Scientist: The target is a thioredoxin domain-containing protein from Panicum, possibly just one domain of it: MGCCGSSAVDAEEHLDYSAGKVTIIPDLKCWERKLDEANELGQTVVVKFSATWCGPCRNAAPLFAELSLKHSDLVFVSIDVDELPELVTQFDIRATPTFIFMRDKKEIDKLVGGNQEDLQRKFDPYCQEK

The starting design is a 70-residue minibinder: PPDEIERLLREELEDRDYRIVRRRREDDGTRWYYVNVDDKNGRVLLIRFDPLSPNYREEIREEIREFLAQ

Co-folded model of the target and the binder:
């Protein structure tokens, strides 16, 4: 039974993940369990640190959801910086949105800001050499 | 007084468009200032501080300067 947050819609705020399979993480127990599950399956986890009052975070939410469908072998999660300040400290989050890429329970990449081209580039198999 | 943070923000962000988009006080007294800085990617700066810390002013200045250096 998954402890992690559900659905594409944050009932209290305007982060619209309805187009995809983004898991909203409500607490540390769920966070740790989600990382354990992903690690057991050898999956990379893409973490979006966000806030509902953050315009750039709202602007990036639909693309993040779309990417979750396009890259179904990856695990996409959203963390509200107001709900999980412990993780804000752990990952030294100083701005929102911030995207953390994790493998084997460790950070392997980081993108600060909601620039959609930069976000898409992280998933582009041909990278920006072209 | 509550406006010390606003004075620090103006001093450190003087040449940039910015807007305080949210102020929040936690039950433990922690204060969050969320600042939108118009720099390059629409980033929202997160400033969190303990008003009882004797060095909170310098900590906030350092945080803003590190943010701007990125």
């Amino acid at each position: 039974m998954g402890c992690c947050g559900s659905s594409a819609v944050d009932a209290e705020e305007h982060l619209d993940y309805s187009a995809g399979k983004v898991t909203i993480i409500p607490d540390l127990k769920c966070w740790e369990r989600k990382l354990d599950e992903a690690n057991e399956l050898g999956q990379t986890v893409v973490v979006k640190f966000s806030a509902t009052w953050c315009g750039p975070c709202r602007n990036a939410a639909p693309l993040f959801a779309e990417l979750s469908l396009k890259h179904s072998d990856l695990v996409f999660v959203s963390i509200d910086v107001d709900e999980l300040p412990e993780l804000v400290t752990q990952f030294d989050i100083r701005a929102t949105p911030t995207f953390i890429f994790m493998r084997d329970k460790k950070e392997i990449d980081k993108l600060v800001g909601g620039n959609q081209e930069d976000l898409q580039r992280k998933f582009d198999p041909y990278c920006q050499e072209k | 007084p509550p406006d010390e943070i606003e004075r620090l923000l103006r001093e450190e962000l003087e040449d940039r468009d910015y807007r305080i988009v949210r102020r929040r006080r936690e039950d433990d007294g922690t204060r969050w200032y969320y600042v939108n800085v118009d720099d390059k990617n629409g980033r929202v700066l997160l400033i969190r501080f303990d008003p009882l810390s004797p060095n909170y002013r310098e900590e906030i200045r350092e945080e803003i300067r590190e943010f701007l250096a990125q």

Where do they meet?

Colleague: The binder's third strand, through Val44 and Leu46, makes backbone hydrogen bonds with the target's loop at Thr96 and Arg94. Its first two strands cover the target's Trp53, Asp82 and Pro85, and a binder loop reaches the target's Gly114. All structures here are computed, and every verdict on binding is a prediction rather than a measurement. Each step is compared with the reference, the best design so far.

Scientist: What happens with Glu26 to Tyr and Val44 to Phe?

Colleague: The design ranks lower. Glu26 only grazes the target's Asp82, but Val44 nestles against its Trp53, Cys54 and Pro56. A ring may be too bulky there, though the variant has no reliable pose to inspect.

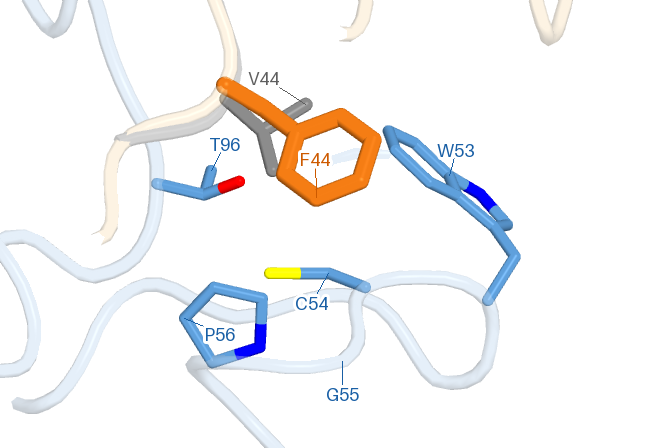
Val44 to Phe near the target's Trp53, Cys54 and Pro56, with the old side chain gray, the new one orange and target residues blue. Each close-up shows one of several predicted models, with close polar atoms joined by dashes; a bond that most other predictions lack is treated as absent in the text.

Scientist: And Val21 to Tyr, Leu46 to Asp and Arg48 to Phe?

Colleague: That ranks far worse, and its placement is uncertain. In the reference, Val21 touches the target's Trp53, Leu46 lies against its Arg94 and Thr96, and Arg48 hydrogen-bonds to its Thr89. Burying a charge in place of leucine could be costly.

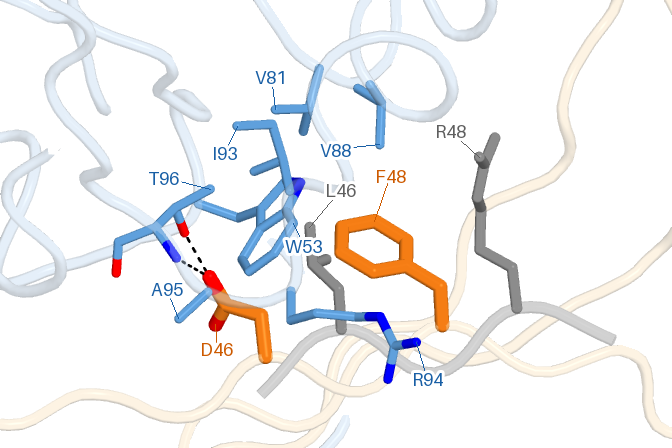
Leu46 to Asp and Arg48 to Phe near the target's Val88, Arg94 and Thr96.

Scientist: What about Tyr34 to Val, Gly42 to Val, Leu45 to Gln and Leu46 to Trp?

Colleague: They rank lower, with no dependable pose. Gly42 and Leu45 have little target contact to lose. Valine cannot supply Tyr34's hydrogen bond to the target's Asp82, and tryptophan may crowd the paired backbones.

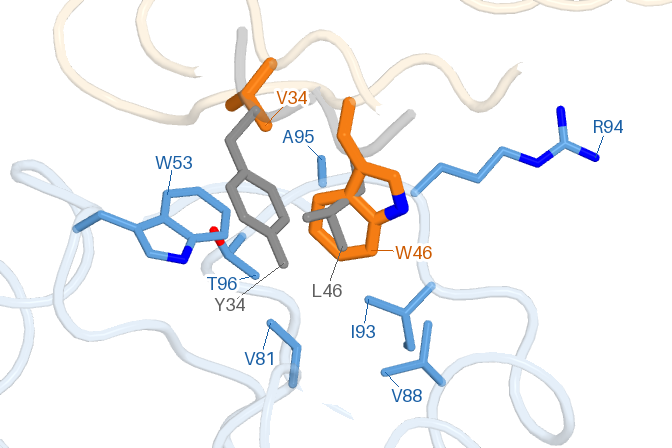
Leu46 to Trp and Tyr34 to Val near the target's Trp53, Val81 and Arg94.

Scientist: Suppose the third strand takes Val44 to Tyr, Leu45 to Glu, Leu46 to Tyr and Arg48 to Asp.

Colleague: Affinity is expected to fall sharply. No convincing complex emerges, but new rings and acids together plausibly disrupt the strand's fit along the target's Arg94 to Thr96.

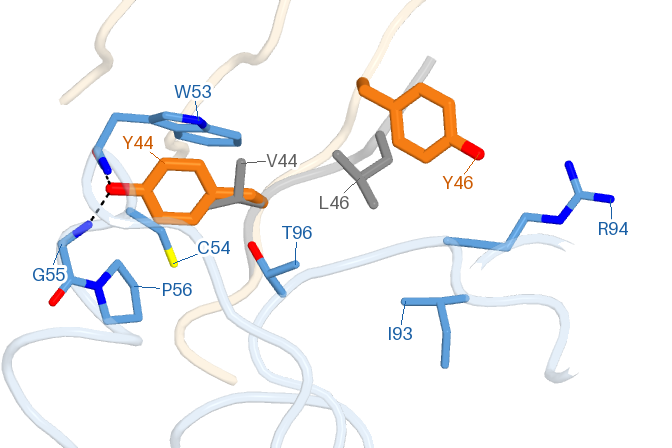
Val44 to Tyr and Leu46 to Tyr near the target's Trp53, Pro56 and Arg94.

Scientist: How do Arg24 to Ala and Gly42 to Asp fare?

Colleague: They rank far higher and give a new reference. Asp42 packs against the target's Gly114 and takes over the backbone hydrogen bond from the binder's Asn41. Arg43 gains a bond to the backbone of the target's Val112, while Tyr34 reaches its Val81 and Glu63 its Arg94. Ala24 gives up a salt bridge to the target's Asp82. A better-seated loop may outweigh that, though neither edit is tested alone.

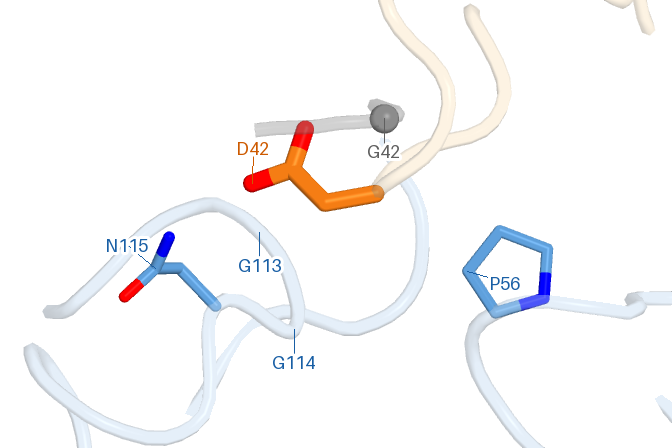
Gly42 to Asp beside the target's Gly113, Gly114 and Asn115.

Scientist: Then Asp42 to Glu, Leu46 to Met and Phe67 to Gln?

Colleague: This step ranks worse. Glu42 adds a hydrogen bond to the target's Asn115, and Gln67 trades packing on its Ala95 for a bond to the Arg94 backbone. Met46 shifts from the target's Ile93 toward Val81 and Ala95. Meanwhile Trp32 leaves the target's Pro85 and Val88, and Tyr34 its Val81, so lost nonpolar packing may outweigh the new bonds.

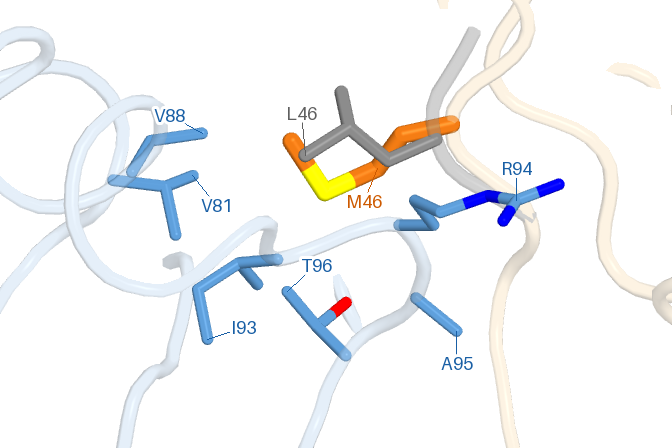
Leu46 to Met near the target's Val81, Ile93 and Arg94.

Scientist: What of Arg22 to Lys, Glu26 to Leu, Trp32 to His and Glu63 to Gln?

Colleague: These are expected to enhance affinity, and all carry forward. Lys22 keeps the salt bridge to the target's Asp82, Leu26 offers its Pro85 a greasier partner, and Gln63 stays on its Arg94. The smaller His32 only brushes the target's Pro85 and Val88. Arg48 swaps its bond to the target's Thr89 for a salt bridge with Asp92, which may help, although Tyr34 loses its bond to Asp82.

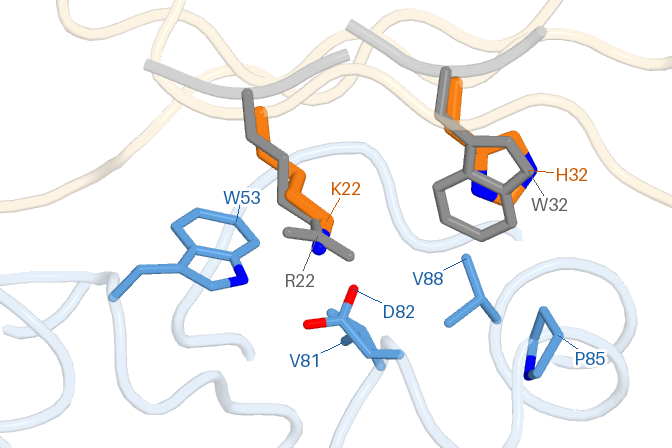
Arg22 to Lys and Trp32 to His near the target's Trp53, Asp82 and Pro85.

Scientist: And Leu46 to Tyr with Gln63 to Leu?

Colleague: The pair ranks much lower. Leu63 still touches the target's Arg94, but Tyr46 packs on its Val81 and Val88 instead of Ile93 and Arg94. The ring may displace the binder: Tyr34 regains its bond, but Leu26, Arg43 and Arg48 all lose contacts.

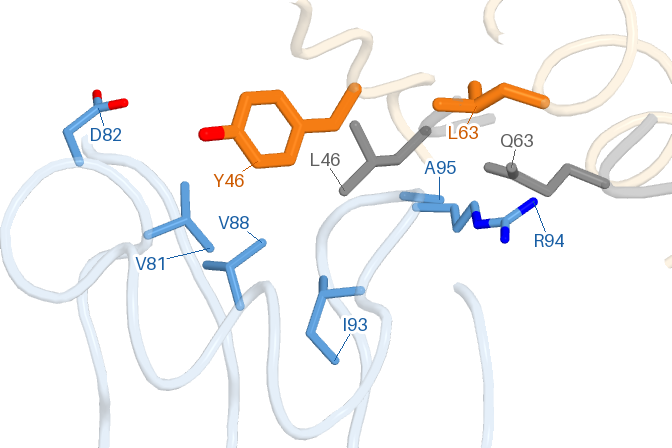
Leu46 to Tyr and Gln63 to Leu near the target's Val81, Val88 and Arg94.

Scientist: What follows from Leu26 to Phe, Asp42 to Asn and Val44 to Phe?

Colleague: A large predicted drop in affinity, with no trustworthy pose. Leu26 normally rests on the target's Pro85, and Asp42 on its Gly114 and Asn115. Crowding at the target's Cys54 and Pro56 by Phe44 is again a suspect.

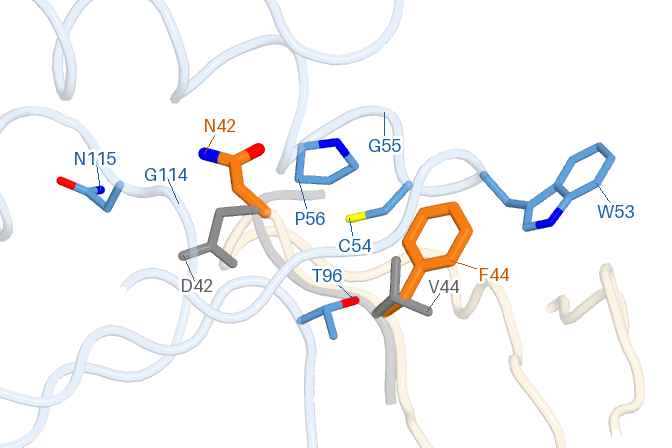
Val44 to Phe and Asp42 to Asn near the target's Cys54, Pro56 and Gly114.

Scientist: How about Val44 to Arg, Leu46 to Met, Gln63 to Glu and Phe67 to Arg?

Colleague: The ranking is far worse, and the binding geometry is unresolved. Long, charged arginines probably suit neither Val44's place by the target's Pro56 nor Phe67's by its Ala95. The other edits alter packing on the target's Arg94, or may do so.

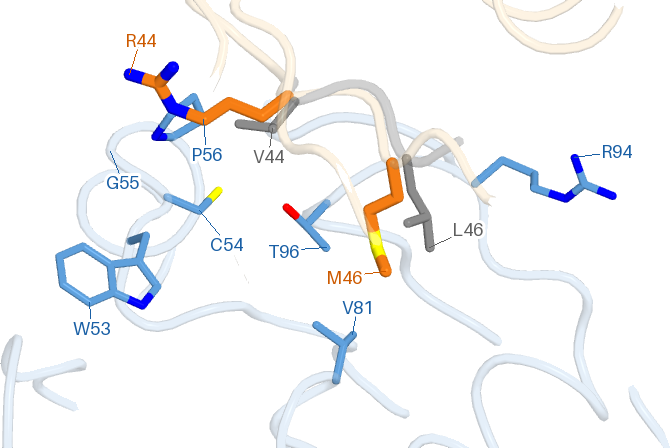
Val44 to Arg and Leu46 to Met near the target's Cys54, Pro56 and Arg94.

Scientist: Take Val21 to Trp and His32 to Phe.

Colleague: That ranks much worse. Phe32 packs on the target's Pro85, but Trp21 loses valine's contact with its Trp53. Arg48 also shifts from the target's Asp92 and Ile93 toward Thr89, and Asp42 stops packing on its Asn115, suggesting the larger rings unsettle the fit.

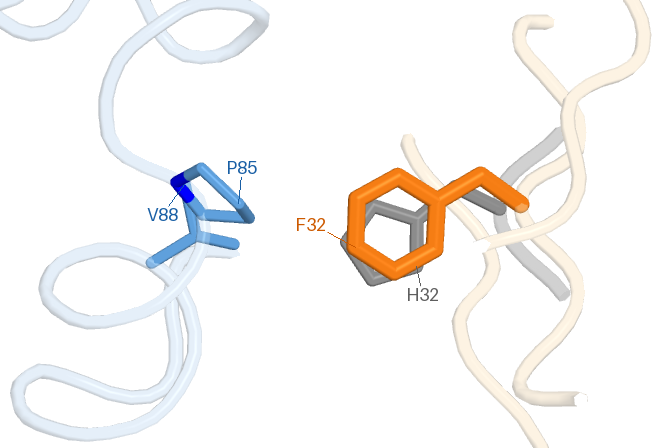
His32 to Phe beside the target's Pro85 and Val88.

Scientist: What do His32 to Tyr, Asp42 to Asn, Arg43 to Thr and Leu46 to Ile do?

Colleague: They are expected to reduce affinity greatly. Tyr32 only skims the target's Pro85, while Ile46 extends its packing to Ala95 and Thr96. Asn42 and Thr43 lose hydrogen bonds to the backbone of the target's Asn115 and Val112, and Arg48 stops packing on its Asp92. Those losses may contribute.

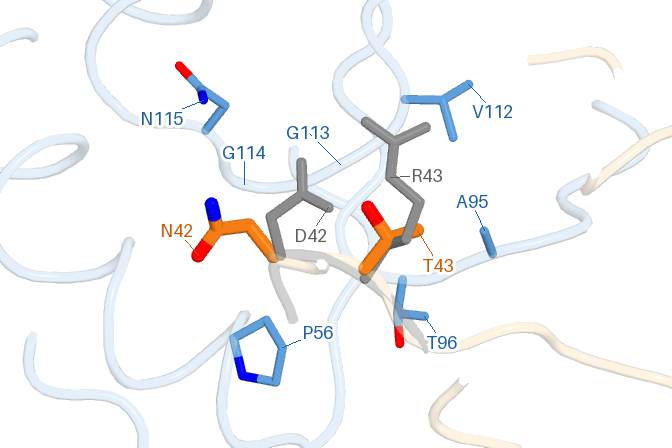
Asp42 to Asn and Arg43 to Thr near the target's Val112, Gly114 and Asn115.

Scientist: And Glu6 to Arg, Ala24 to Met and Leu45 to Met?

Colleague: The design ranks better and becomes the reference. Flexible Met24 reaches the target's Asp82 and Pro85, where alanine makes no lasting contact. That is the likeliest cause, since position 6 stays off the interface and 45 still only grazes the target's Arg94.

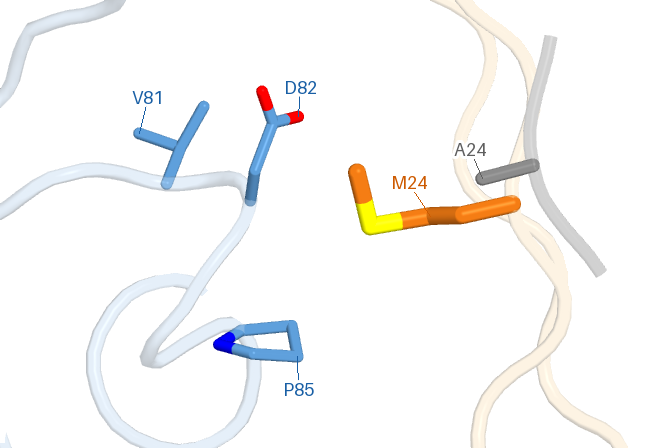
Ala24 to Met near the target's Val81, Asp82 and Pro85.

Scientist: What about His32 to Ile, Asp42 to Thr and Arg48 to Phe?

Colleague: Those rank far lower. Phe48 packs on the target's Val88, Thr89 and Arg94, but cannot replace arginine's salt bridge to Asp92 or its bond to the Ile93 backbone. Ile32 loses touch with the target's Pro85 and Val88. Thr42 keeps its backbone bond, though neighboring Arg43 lets go of the target's Val112.

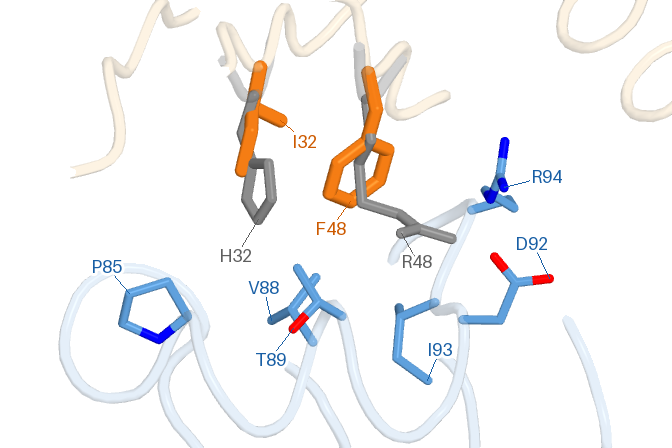
Arg48 to Phe and His32 to Ile near the target's Pro85, Val88 and Asp92.

Scientist: Then Leu8 to Ile, Val21 to Leu and Arg43 to Gln?

Colleague: It ranks about level, so the reference stays. Position 8 remains off the interface, and Leu21 keeps valine's contact with the target's Trp53. Gln43 drops the bond to the target's Val112 but adds packing on Ala95, so that bond appears dispensable here.

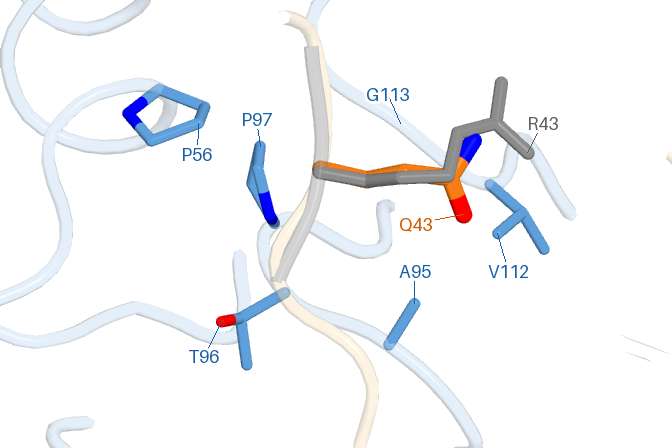
Arg43 to Gln near the target's Ala95, Val112 and Gly113.

Scientist: How do Tyr34 to Lys, Met45 to Ile and Phe67 to Tyr compare?

Colleague: They rank much worse and yield no reliable pose. Met45 and Phe67 are peripheral, whereas Tyr34 packs against the target's Trp53, Val81 and Thr96. Lysine is probably a poor substitute for that broad ring.

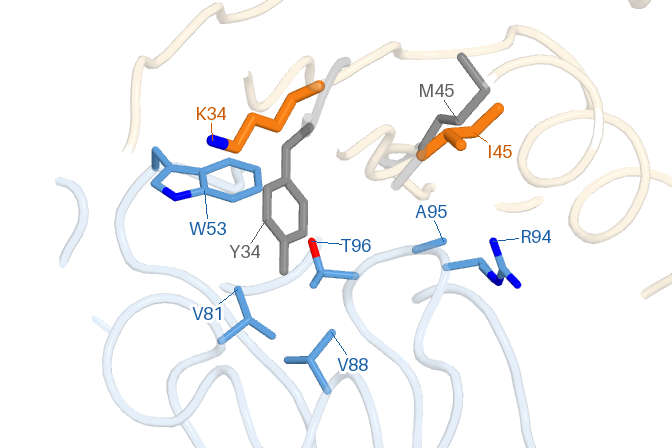
Tyr34 to Lys and Met45 to Ile near the target's Trp53, Val81 and Arg94.

Scientist: And Asp42 to Gln with Phe67 to Trp?

Colleague: Predicted affinity falls. Gln42 keeps the backbone bond to the target's Gly114 and packs there, while Trp67, like phenylalanine, hardly meets its Ala95. Arg43 loses its bond to the target's Val112, but so does Gln43 without penalty, so the contacts leave this unexplained.

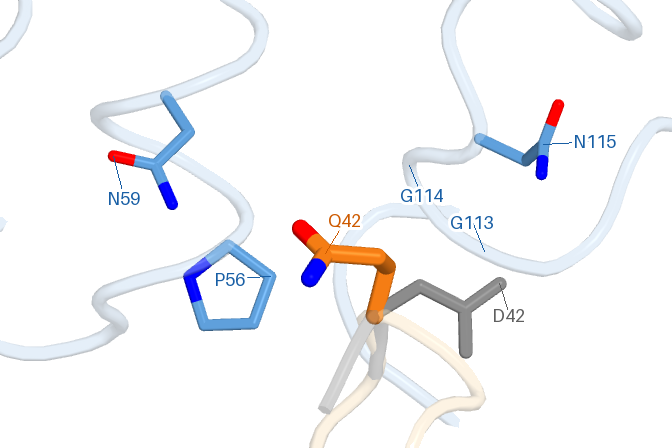
Asp42 to Gln near the target's Gly113, Gly114 and Asn115.

Scientist: What about Met24 to Leu, Leu26 to Phe, Arg43 to Thr and Leu46 to Arg?

Colleague: That combination ranks far lower. Arg46 takes the salt bridge to the target's Asp92 from Arg48 and sits near the like charge of the target's Arg94. Phe26 stays on the target's Pro85, but Leu24 leaves it, His32 loses its Val88, and Thr43 makes no bond to its Val112.

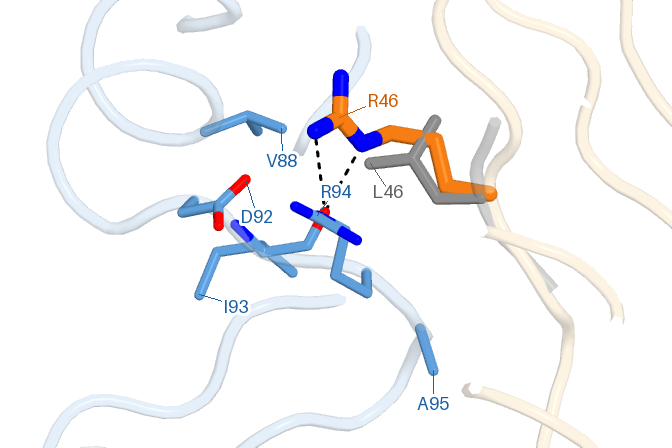
Leu46 to Arg near the target's Asp92, Ile93 and Arg94.

Scientist: Which design comes out best?

Colleague: The reference that gains Arg6, Met24 and Met45, on top of Lys22, Leu26, His32, Asp42 and Gln63. It ranks far above the start, with a confidently predicted interface: PPDEIRRLLREELEDRDYRIVKRMRLDDGTRHYYVNVDDKNDRVMLIRFDPLSPNYREEIREQIREFLAQ

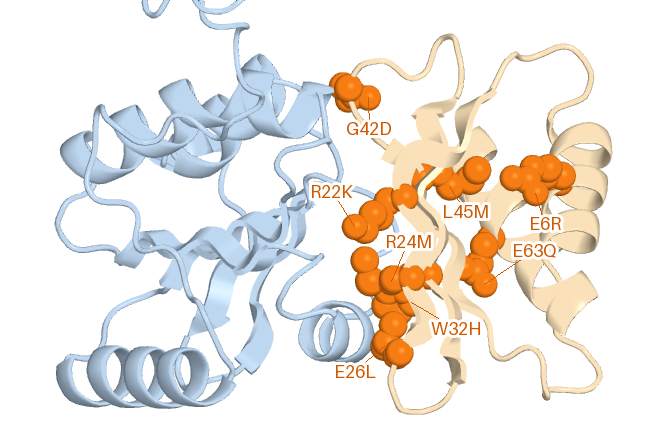
The final complex, with the target pale blue, the binder pale orange and side chains that differ from the start as orange spheres.

Scientist: So what does this target want?

Colleague: The predictions favor a binder strand paired with the target's Arg94 and Thr96, carrying compact Val44 and nonpolar Leu46. On one side, they favor Asp42 at the target's Gly114, with arginine or glutamine at 43. On the other, they favor Arg48 reaching the target's Asp92, with Gln63 against its Arg94.

Around the target's Trp53, they favor aromatic Tyr34, valine or leucine at 21, and Lys22 pairing with the target's Asp82. Its Pro85 is covered by Met24, Leu26 and His32.

They disfavor rings or charges at 44 and 46, large rings at 21, and replacing Tyr34, Asp42 or Arg48. Every step combines edits, so these preferences are inferences, but extra bulk or a new hydrogen bond often accompanies a lower rank when existing contacts are lost.